# Designing a minibinder for an exposed sheet surface

An exposed β-sheet poses a mixed chemical problem. Its edges offer backbone groups for hydrogen bonding, while its face sets hydrophobic side chains among charged ones. A binder has to cover the nonpolar surface without stripping water from polar groups that then find no partner.

The target here is an NADH:ubiquinone oxidoreductase intermediate-associated protein 30 domain-containing protein from Chloroflexota, and the design is a 64-residue minibinder. All structures and effects on binding are computed rather than measured, reflecting how a prediction judges each interface.

Target sequence: MNYLILNDLSQPEAPAQWRGFSDQVMGGLSQELVTLETIVGVRALRLRGAVRLDHGGGFVQIALPLAHTDQPLDGSSYSGIRLLVWGNGEQYRLHLRTSACYRPQQFYWTPFVAPAAWQQVDLPFSAFQPKGFDQPLNSYQLTRIGIVAYGRPFEADVAVAQVGLYLG

Starting binder sequence: MKIIFKSFTKEVNGKKYQFNVEESEEDPKDPLKVVAVDANGDDADLTQAELKEIAKESGYWYKR

Predicted starting complex, target first:
Amino acid sequence: MNYLILNDLSQPEAPAQWRGFSDQVMGGLSQELVTLETIVGVRALRLRGAVRLDHGGGFVQIALPLAHTDQPLDGSSYSGIRLLVWGNGEQYRLHLRTSACYRPQQFYWTPFVAPAAWQQVDLPFSAFQPKGFDQPLNSYQLTRIGIVAYGRPFEADVAVAQVGLYLG
Amino acid sequence: MKIIFKSFTKEVNGKKYQFNVEESEEDPKDPLKVVAVDANGDDADLTQAELKEIAKESGYWYKR
């Protein structure tokens, strides 16, 4: 119980669980491309795109739903989210949603850097900040993880090989 | 390298979605899977058949 794998891109079914989700749904102009690649020997889902702030936009992301049959994921036995990531050295965000998030602007977030080397990144639940409300993060009721390029113009290039819950 | 999805936006019944299309390597005009998400990031309440028809009409395979 020290680590629960939620999605592992070495598995053939894993890519289909992810969603592309960008500011285009609200009129933004950011572009994204999502590929399955082997990067430095590791099979991974790669998000690339130009983040643009036009029309109130400013993000591209890949999102992993965690709730199944209306049942959120209970992560309360764990310390936080573990990522195995590679990227272009830019800063990204991890977004979390819970059952308390019922509007698009409601989520929890923390930043991380994706260096140009495969790296384990541990993001404790205590590091996440609420957006759009002031409720503390309830890790009993996780519904979605997002890897997000957010909030400034830049070229996103970030890949994930594994997402899980860690205890430490 | 495999493109997991190509994306476009389209309004359906007055609501805007981002469509993510898993392209077939064997026949790009016949998508393997289509998902549409709304502004909240939630999946559209549309069948796979409906989603595939919208994707086929979009011409997504002509896009870079």

In the starting model, the binder's first strand pairs with the target's backbone around Val34 and Leu36. Its second strand hydrogen-bonds to target Gly20, Ser22 and Glu32. Its third lies over target Arg19 and Phe21, and the following loop reaches target Arg144. Each trial mutates the current lead, meaning the best design so far, and is compared with it. Mutations always refer to the binder.

## The binder's sheet and the adjoining loop

Trial 1 makes Lys33→Gly in the third strand, and predicted binding is improved. The lysine sits close to target Arg19, putting like charges together, whereas glycine has no lasting contact with the target. Relief of repulsion is the likely benefit, although the binder's N-terminus also shifts, with Ile3 replacing Lys2 as the backbone partner of target Leu36. The mutation is carried forward.

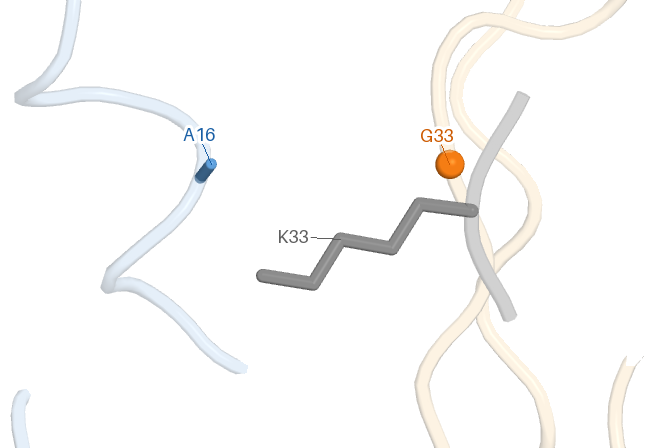
Lys33→Gly is shown with target Ala16, with the old side chain in gray, the new residue in orange and the target in blue. Here and below, any dashes link polar atoms that lie close in one sampled model; only those that persist from model to model count as bonds in the text.

Trial 2 combines Gly41→Ser, Asp42→Ser and Asp43→Ser in the loop. One would expect this variant to bind far more weakly than the current lead. In the lead, the Gly41 backbone hydrogen-bonds to target Arg144, Asp42 forms a salt bridge with the same arginine, and Asp43 pairs with target Arg19. The variant cannot be placed reliably on the target. Serine supplies neither aspartate's charge nor glycine's backbone freedom, but the trial cannot say which matters more. The lead stands.

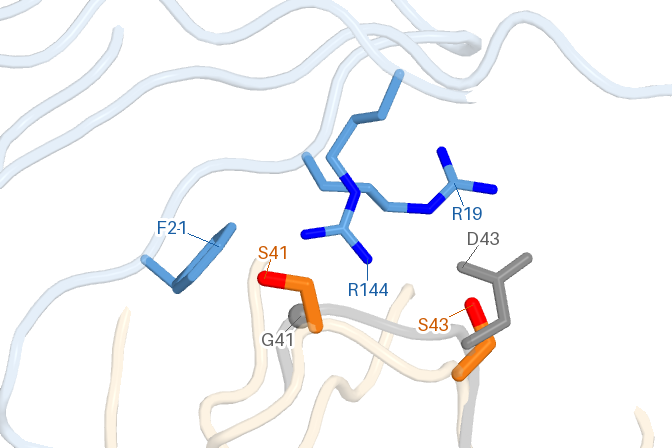
Gly41→Ser and Asp43→Ser are shown near target Arg19, Phe21 and Arg144, with the variant laid onto the earlier design's pose.

Trial 3 changes each strand, with Phe5→Leu, Gln18→Val and Asp38→Val. The predicted outcome is a large loss of binding. In the lead, Phe5 rests against target Pro15, Val34 and Leu45, Gln18 hydrogen-bonds to target Ser22 and Glu32, and Asp38 only grazes target Val25. No dependable binding mode emerges for the variant. Leucine offers less surface than phenylalanine, and valine lacks glutamine's amide, though no single mutation can be blamed. None is kept.

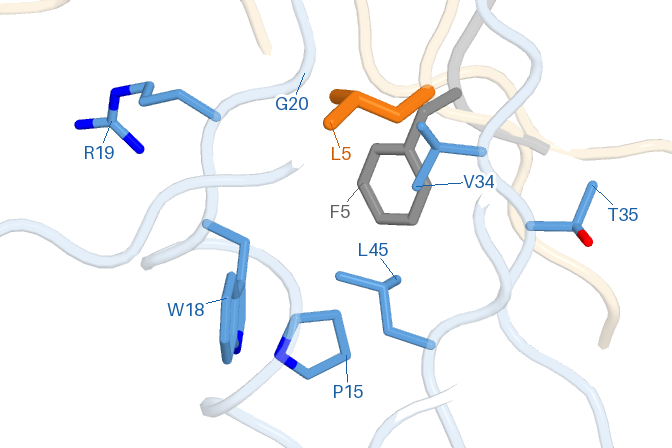
Phe5→Leu is shown among target Pro15, Trp18, Val34 and Leu45.

Trial 4 makes Gly41→Asp alone, and modelled binding is severely impaired. Glycine offers its backbone to target Arg144, while the aspartate variant has no trustworthy placement. An acid beside an arginine looks attractive, but this loop may need a backbone shape that glycine adopts most easily, and it already carries neighboring acids. Gly41 stays.

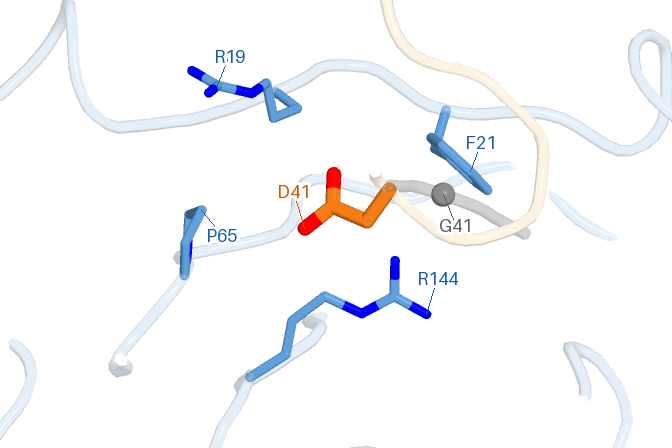
Gly41→Asp is shown with target Arg19, Phe21, Pro65 and Arg144.

Trial 5 makes Val35→Thr in the third strand. This variant is expected to bind more tightly than the current lead. Both side chains lie against target Arg19, and elsewhere binder Asn20 loses its packing against target Gly20, so the contacts do not explain the gain. Threonine keeps valine's branched shape while exchanging a methyl for a hydroxyl, which may better suit a charged neighbor. The mutation joins the lead.

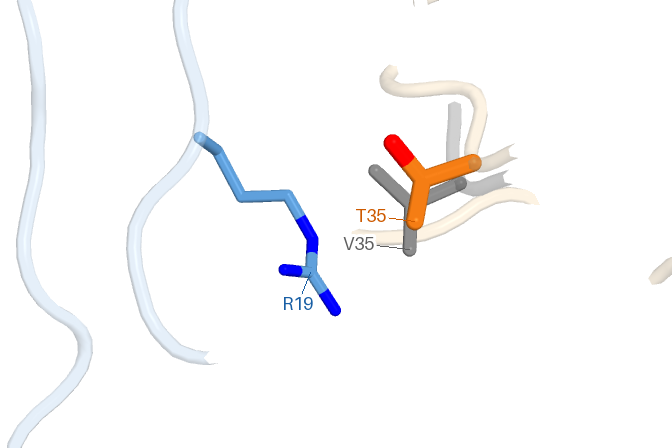
Val35→Thr is shown beside target Arg19.

Trial 6 makes Gly41→Asp on this updated lead. The computed outcome is again a large loss. Here the glycine only brushes target Phe21 and Arg144, yet the variant still finds no convincing position. This suggests that glycine contributes through loop shape as well as direct contact. The lead is unchanged.

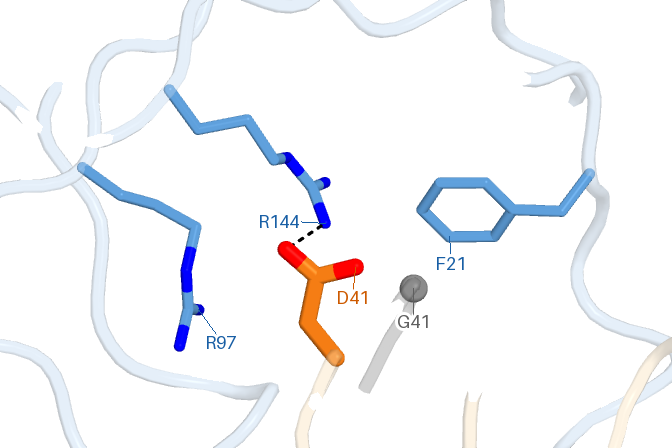
Gly41→Asp is shown with target Phe21, Arg97 and Arg144.

## The first strand and the rim of the site

Trial 7 makes Lys2→Glu near the N-terminus, and predicted binding is greatly impaired. The lysine lies along target Thr35 and Glu37, close to the like charge of target Arg48. Glutamate keeps only faint contact with target Leu36 and Glu37, and binder Gln18 loses its hydrogen bond to target Glu32. Reversing the charge plausibly trades repulsion from Arg48 for worse repulsion from Glu37, a reminder to consider every charged neighbor. Lys2 stays.

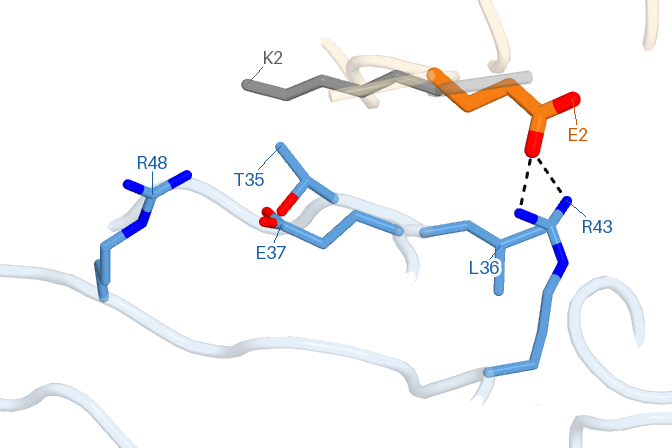
Lys2→Glu is shown near target Thr35, Leu36, Glu37, Arg43 and Arg48.

Trial 8 makes Thr9→Ile in the first strand. One would expect tighter binding than with the current lead. Threonine contacts target Gln24, whereas isoleucine reaches target Val25 as well, and its larger hydrocarbon surface may cover that valine better. Other contacts shift too: binder Phe5 gains target Pro15, while binder Ala39 leaves target Val25. The mutation is carried forward.

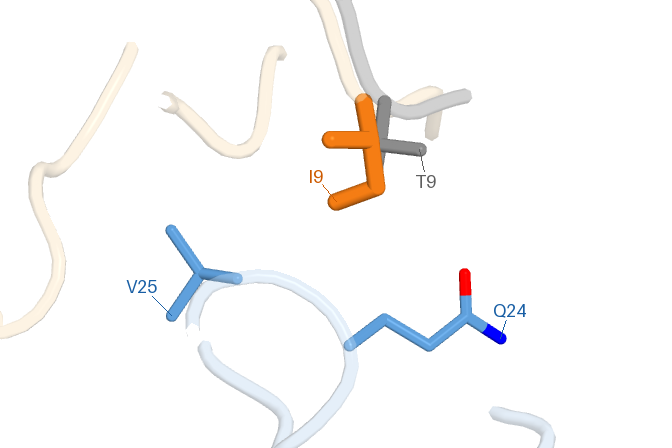
Thr9→Ile is shown beside target Gln24 and Val25.

Trial 9 makes Asp42→Glu in the loop. Against the current lead, the predicted outcome is a large loss. Aspartate forms a salt bridge with target Arg144, but glutamate scarcely reaches that residue, and binder Met1 also loses its backbone hydrogen bond to target Arg43. Since the charge is conserved, the extra methylene probably misplaces the carboxylate. Asp42 stays.

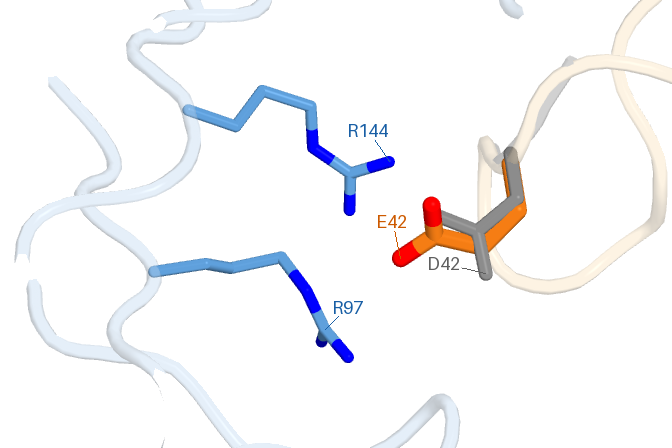
Asp42→Glu is shown with target Arg97 and Arg144.

Trial 10 combines Met1→Trp, Ile3→Asn and Phe5→Trp at the start of the chain, and modelled binding is impaired. Position 1 exchanges its backbone hydrogen bond to target Arg43 for glancing contacts. Asn3 preserves the backbone pairing with target Leu36 but loses isoleucine's packing there. Trp5 keeps phenylalanine's contacts and adds target Trp18 and Arg19. The losses may outweigh the larger ring's reach, though the effects cannot be separated. The lead stands.

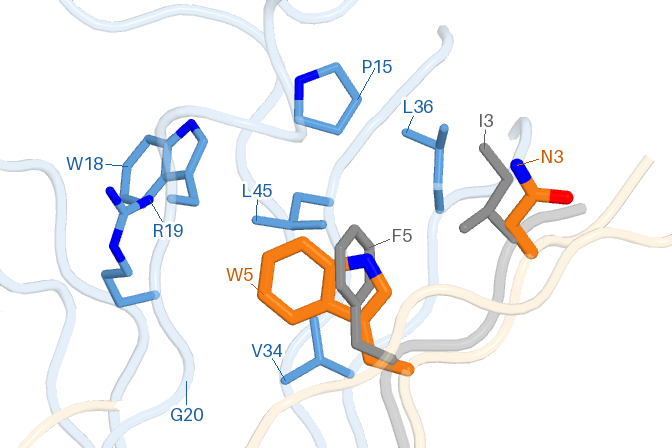
Phe5→Trp and Ile3→Asn are shown among target Pro15, Trp18, Arg19, Val34, Leu36 and Leu45.

Trial 11 combines Glu22→Met in the second strand, Ser58→Glu in the helix and Tyr62→Lys near the C-terminus. The variant is expected to bind more tightly than the current lead. Glutamate only skims target Ala16, while methionine settles against it, a sensible nonpolar match. Binder Phe5 also gains target Trp18, and binder Ala39 regains target Val25. Positions 58 and 62 have no persistent target contact before or after. Met22 is the most visible explanation, but it is not tested alone, and all three mutations are carried forward.

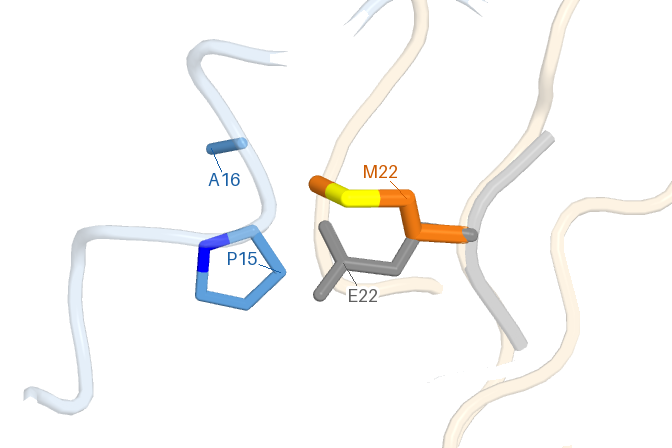
Glu22→Met is shown beside target Pro15 and Ala16.

Trial 12 makes the reversion Ile9→Thr, and the predicted outcome is roughly a wash. Threonine gives up target Val25 and only lightly meets target Gln24, but binder Ser7 gains a hydrogen bond to target Glu32, which may compensate. Read alongside trial 8, this suggests that isoleucine's advantage depends on the surrounding sequence. The lead retains Ile9.

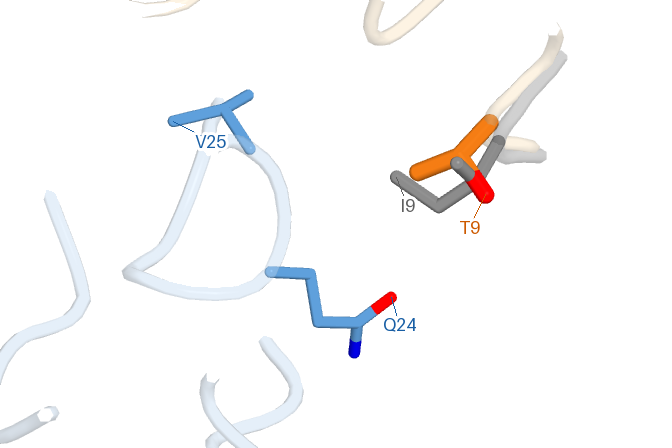
Ile9→Thr is shown beside target Gln24 and Val25.

## The surface around target Phe21 and the paired strand edge

Trial 13 makes Gln18→Phe in the second strand, and predicted binding is essentially unchanged. Glutamine lies against target Phe21 and hydrogen-bonds to target Glu32 and the backbone of target Gly20 and Ser22. Phenylalanine instead spreads over those residues and target Val25, while binder Phe5 loses target Trp18 and binder Ala39 loses target Val25. The ring's packing appears to offset what is given up. The lead keeps Gln18.

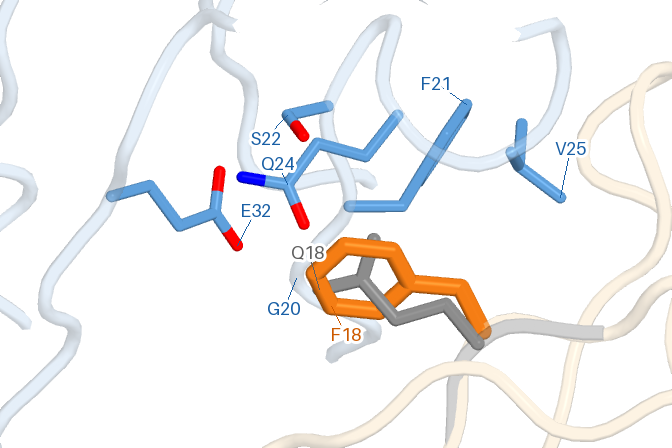
Gln18→Phe is shown among target Gly20, Phe21, Ser22, Val25 and Glu32.

Trial 14 makes Val37→Tyr in the third strand. One would expect much weaker binding than with the current lead. Valine fits against target Arg19 and Phe21. Tyrosine keeps the arginine contact and adds a hydrogen bond to it, but loses Phe21. Binder Lys2, Phe5 and Gln18 also lose contacts, which suggests that the bulky ring pushes the sheet out of position. Val37 stays.

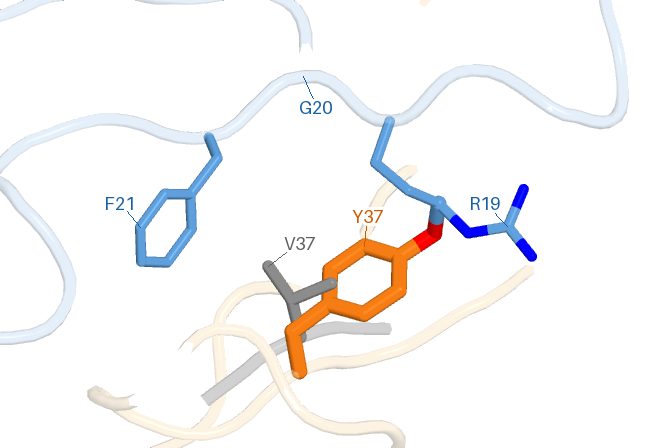
Val37→Tyr is shown with target Arg19, Gly20 and Phe21.

Trial 15 makes Ile4→Asn in the first strand. The computed outcome is about even with the current lead. Isoleucine leans on target Thr35, whereas asparagine only grazes target Val34 and Thr35. This packing seems to contribute little, although a regained hydrogen bond from binder Gln18 to target Ser22 could mask a cost. The lead keeps Ile4.

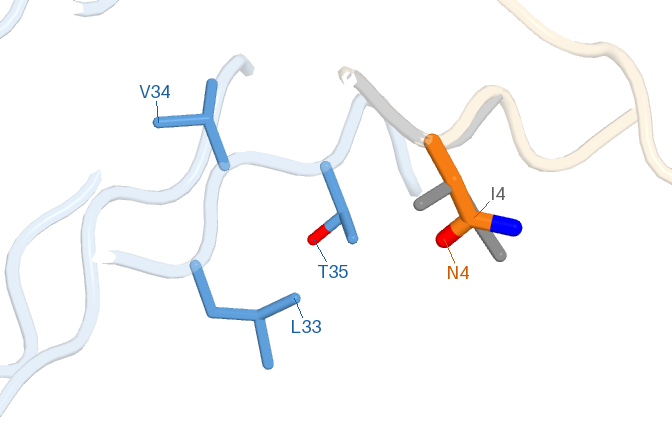
Ile4→Asn is shown beside target Leu33, Val34 and Thr35.

Trial 16 makes Gly41→Trp in the loop, and predicted binding is severely impaired. Tryptophan retains the backbone hydrogen bond to target Arg144 and adds contact with target Phe21, Met26, Phe59 and Pro104. However, binder Asn40 loses its backbone bond to that arginine, binder Ala39 leaves target Val25, and binder Gln18 loses target Glu32. As with aspartate, adding a side chain probably distorts the loop, and the extra contact does not repay the cost. Gly41 stays.

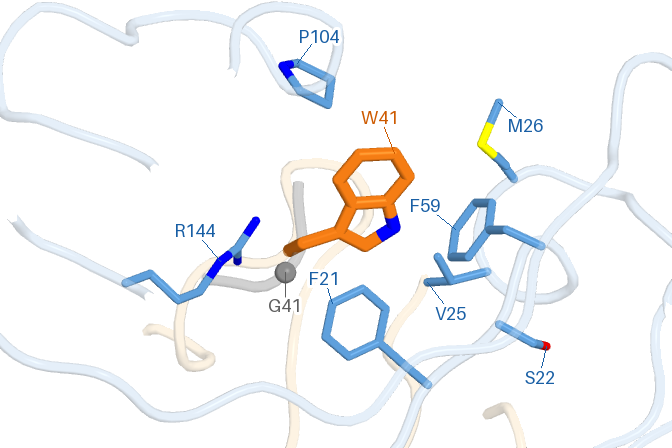
Gly41→Trp is shown among target Phe21, Met26, Phe59, Pro104 and Arg144.

Trial 17 makes Ile3→Arg in the first strand. The variant is expected to bind more weakly than the current lead. Both residues pair with the backbone of target Leu36 and rest against that residue, so the local contacts leave the loss unexplained. Farther away, binder Met22 and Ala39 lose their packing against target Ala16 and Val25, respectively. A β-branched hydrophobic residue may hold this strand more steadily than flexible arginine. Ile3 stays.

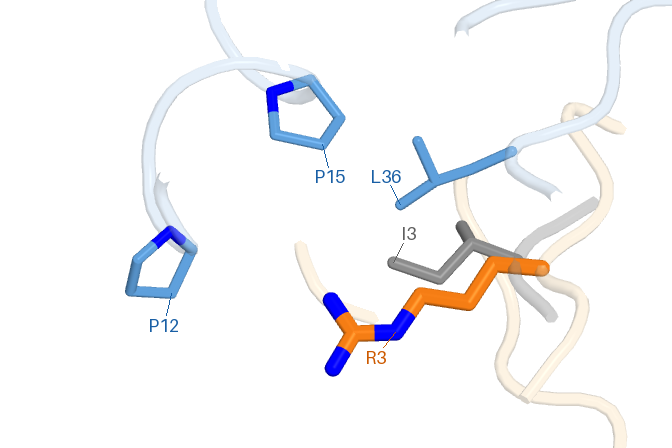
Ile3→Arg is shown with target Pro12, Pro15 and Leu36.

Trial 18 makes Val37→Phe, and the predicted outcome is a large loss. Like valine, phenylalanine contacts target Arg19 and Phe21, but binder Gln18 comes away from target Phe21 and binder Asp42 loses its salt bridge to target Arg144. Because tyrosine fares similarly, ring bulk is a likelier cause than tyrosine's hydroxyl. The mutation is not kept.

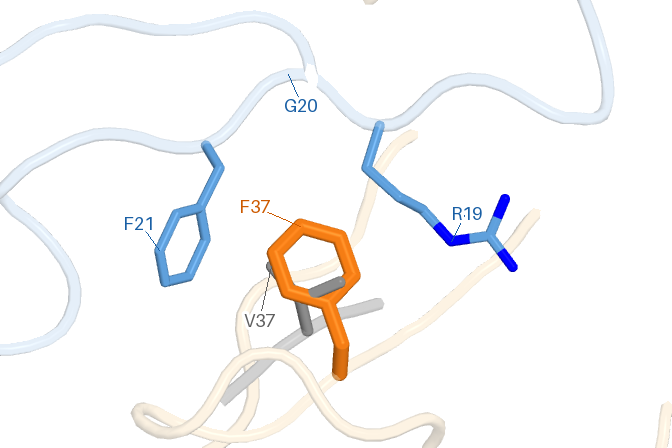
Val37→Phe is shown with target Arg19, Gly20 and Phe21.

## The assembled interface

The best design overall is the lead from trial 11, carrying Thr9→Ile, Glu22→Met, Lys33→Gly, Val35→Thr, Ser58→Glu and Tyr62→Lys. It is predicted to bind far better than the starting design, and its interface is modelled with confidence.

Final binder sequence: MKIIFKSFIKEVNGKKYQFNVMESEEDPKDPLGVTAVDANGDDADLTQAELKEIAKEEGYWKKR

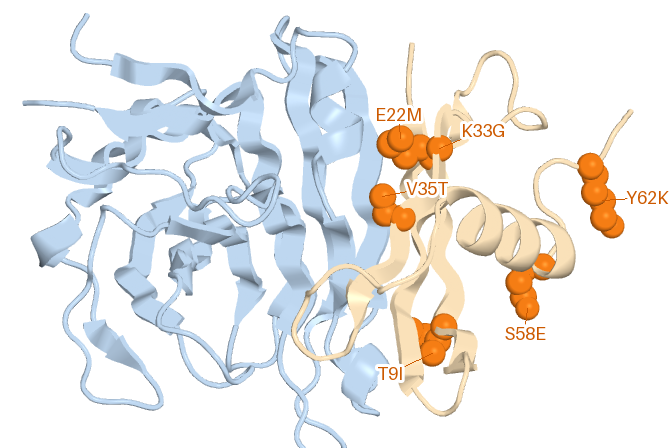
The whole final complex is shown with the target in pale blue, the binder in pale orange and the side chains that differ from the start as orange spheres.

## What this target wants from a binder

The predictions favor a first strand that pairs with the backbone of target Val34 and Leu36. Binder Ile3 is preferred to arginine there, and Lys2 to glutamate, while position 4 tolerates asparagine. Binder Phe5 covers the hydrophobic patch of target Pro15, Trp18, Val34 and Leu45, although its replacements are tested only alongside other mutations.

Across the sheet, binder position 18 accepts either hydrogen-bonding glutamine or aromatic phenylalanine. Nonpolar residues at positions 9 and 22 appear to suit target Val25 and Ala16, though the first benefit depends on context and the second is not isolated. Around target Arg19, the predictions favor removing the positive charge at binder position 33, placing threonine at 35 and keeping compact valine at 37.

In the loop, they favor Gly41 and the short acid Asp42 facing target Arg144, with binder Asp43 retained opposite target Arg19. The clearest changes to avoid are a side chain at position 41, a longer acid at 42, an aromatic ring at 37 and a negative charge at 2, each of which is predicted to weaken binding greatly.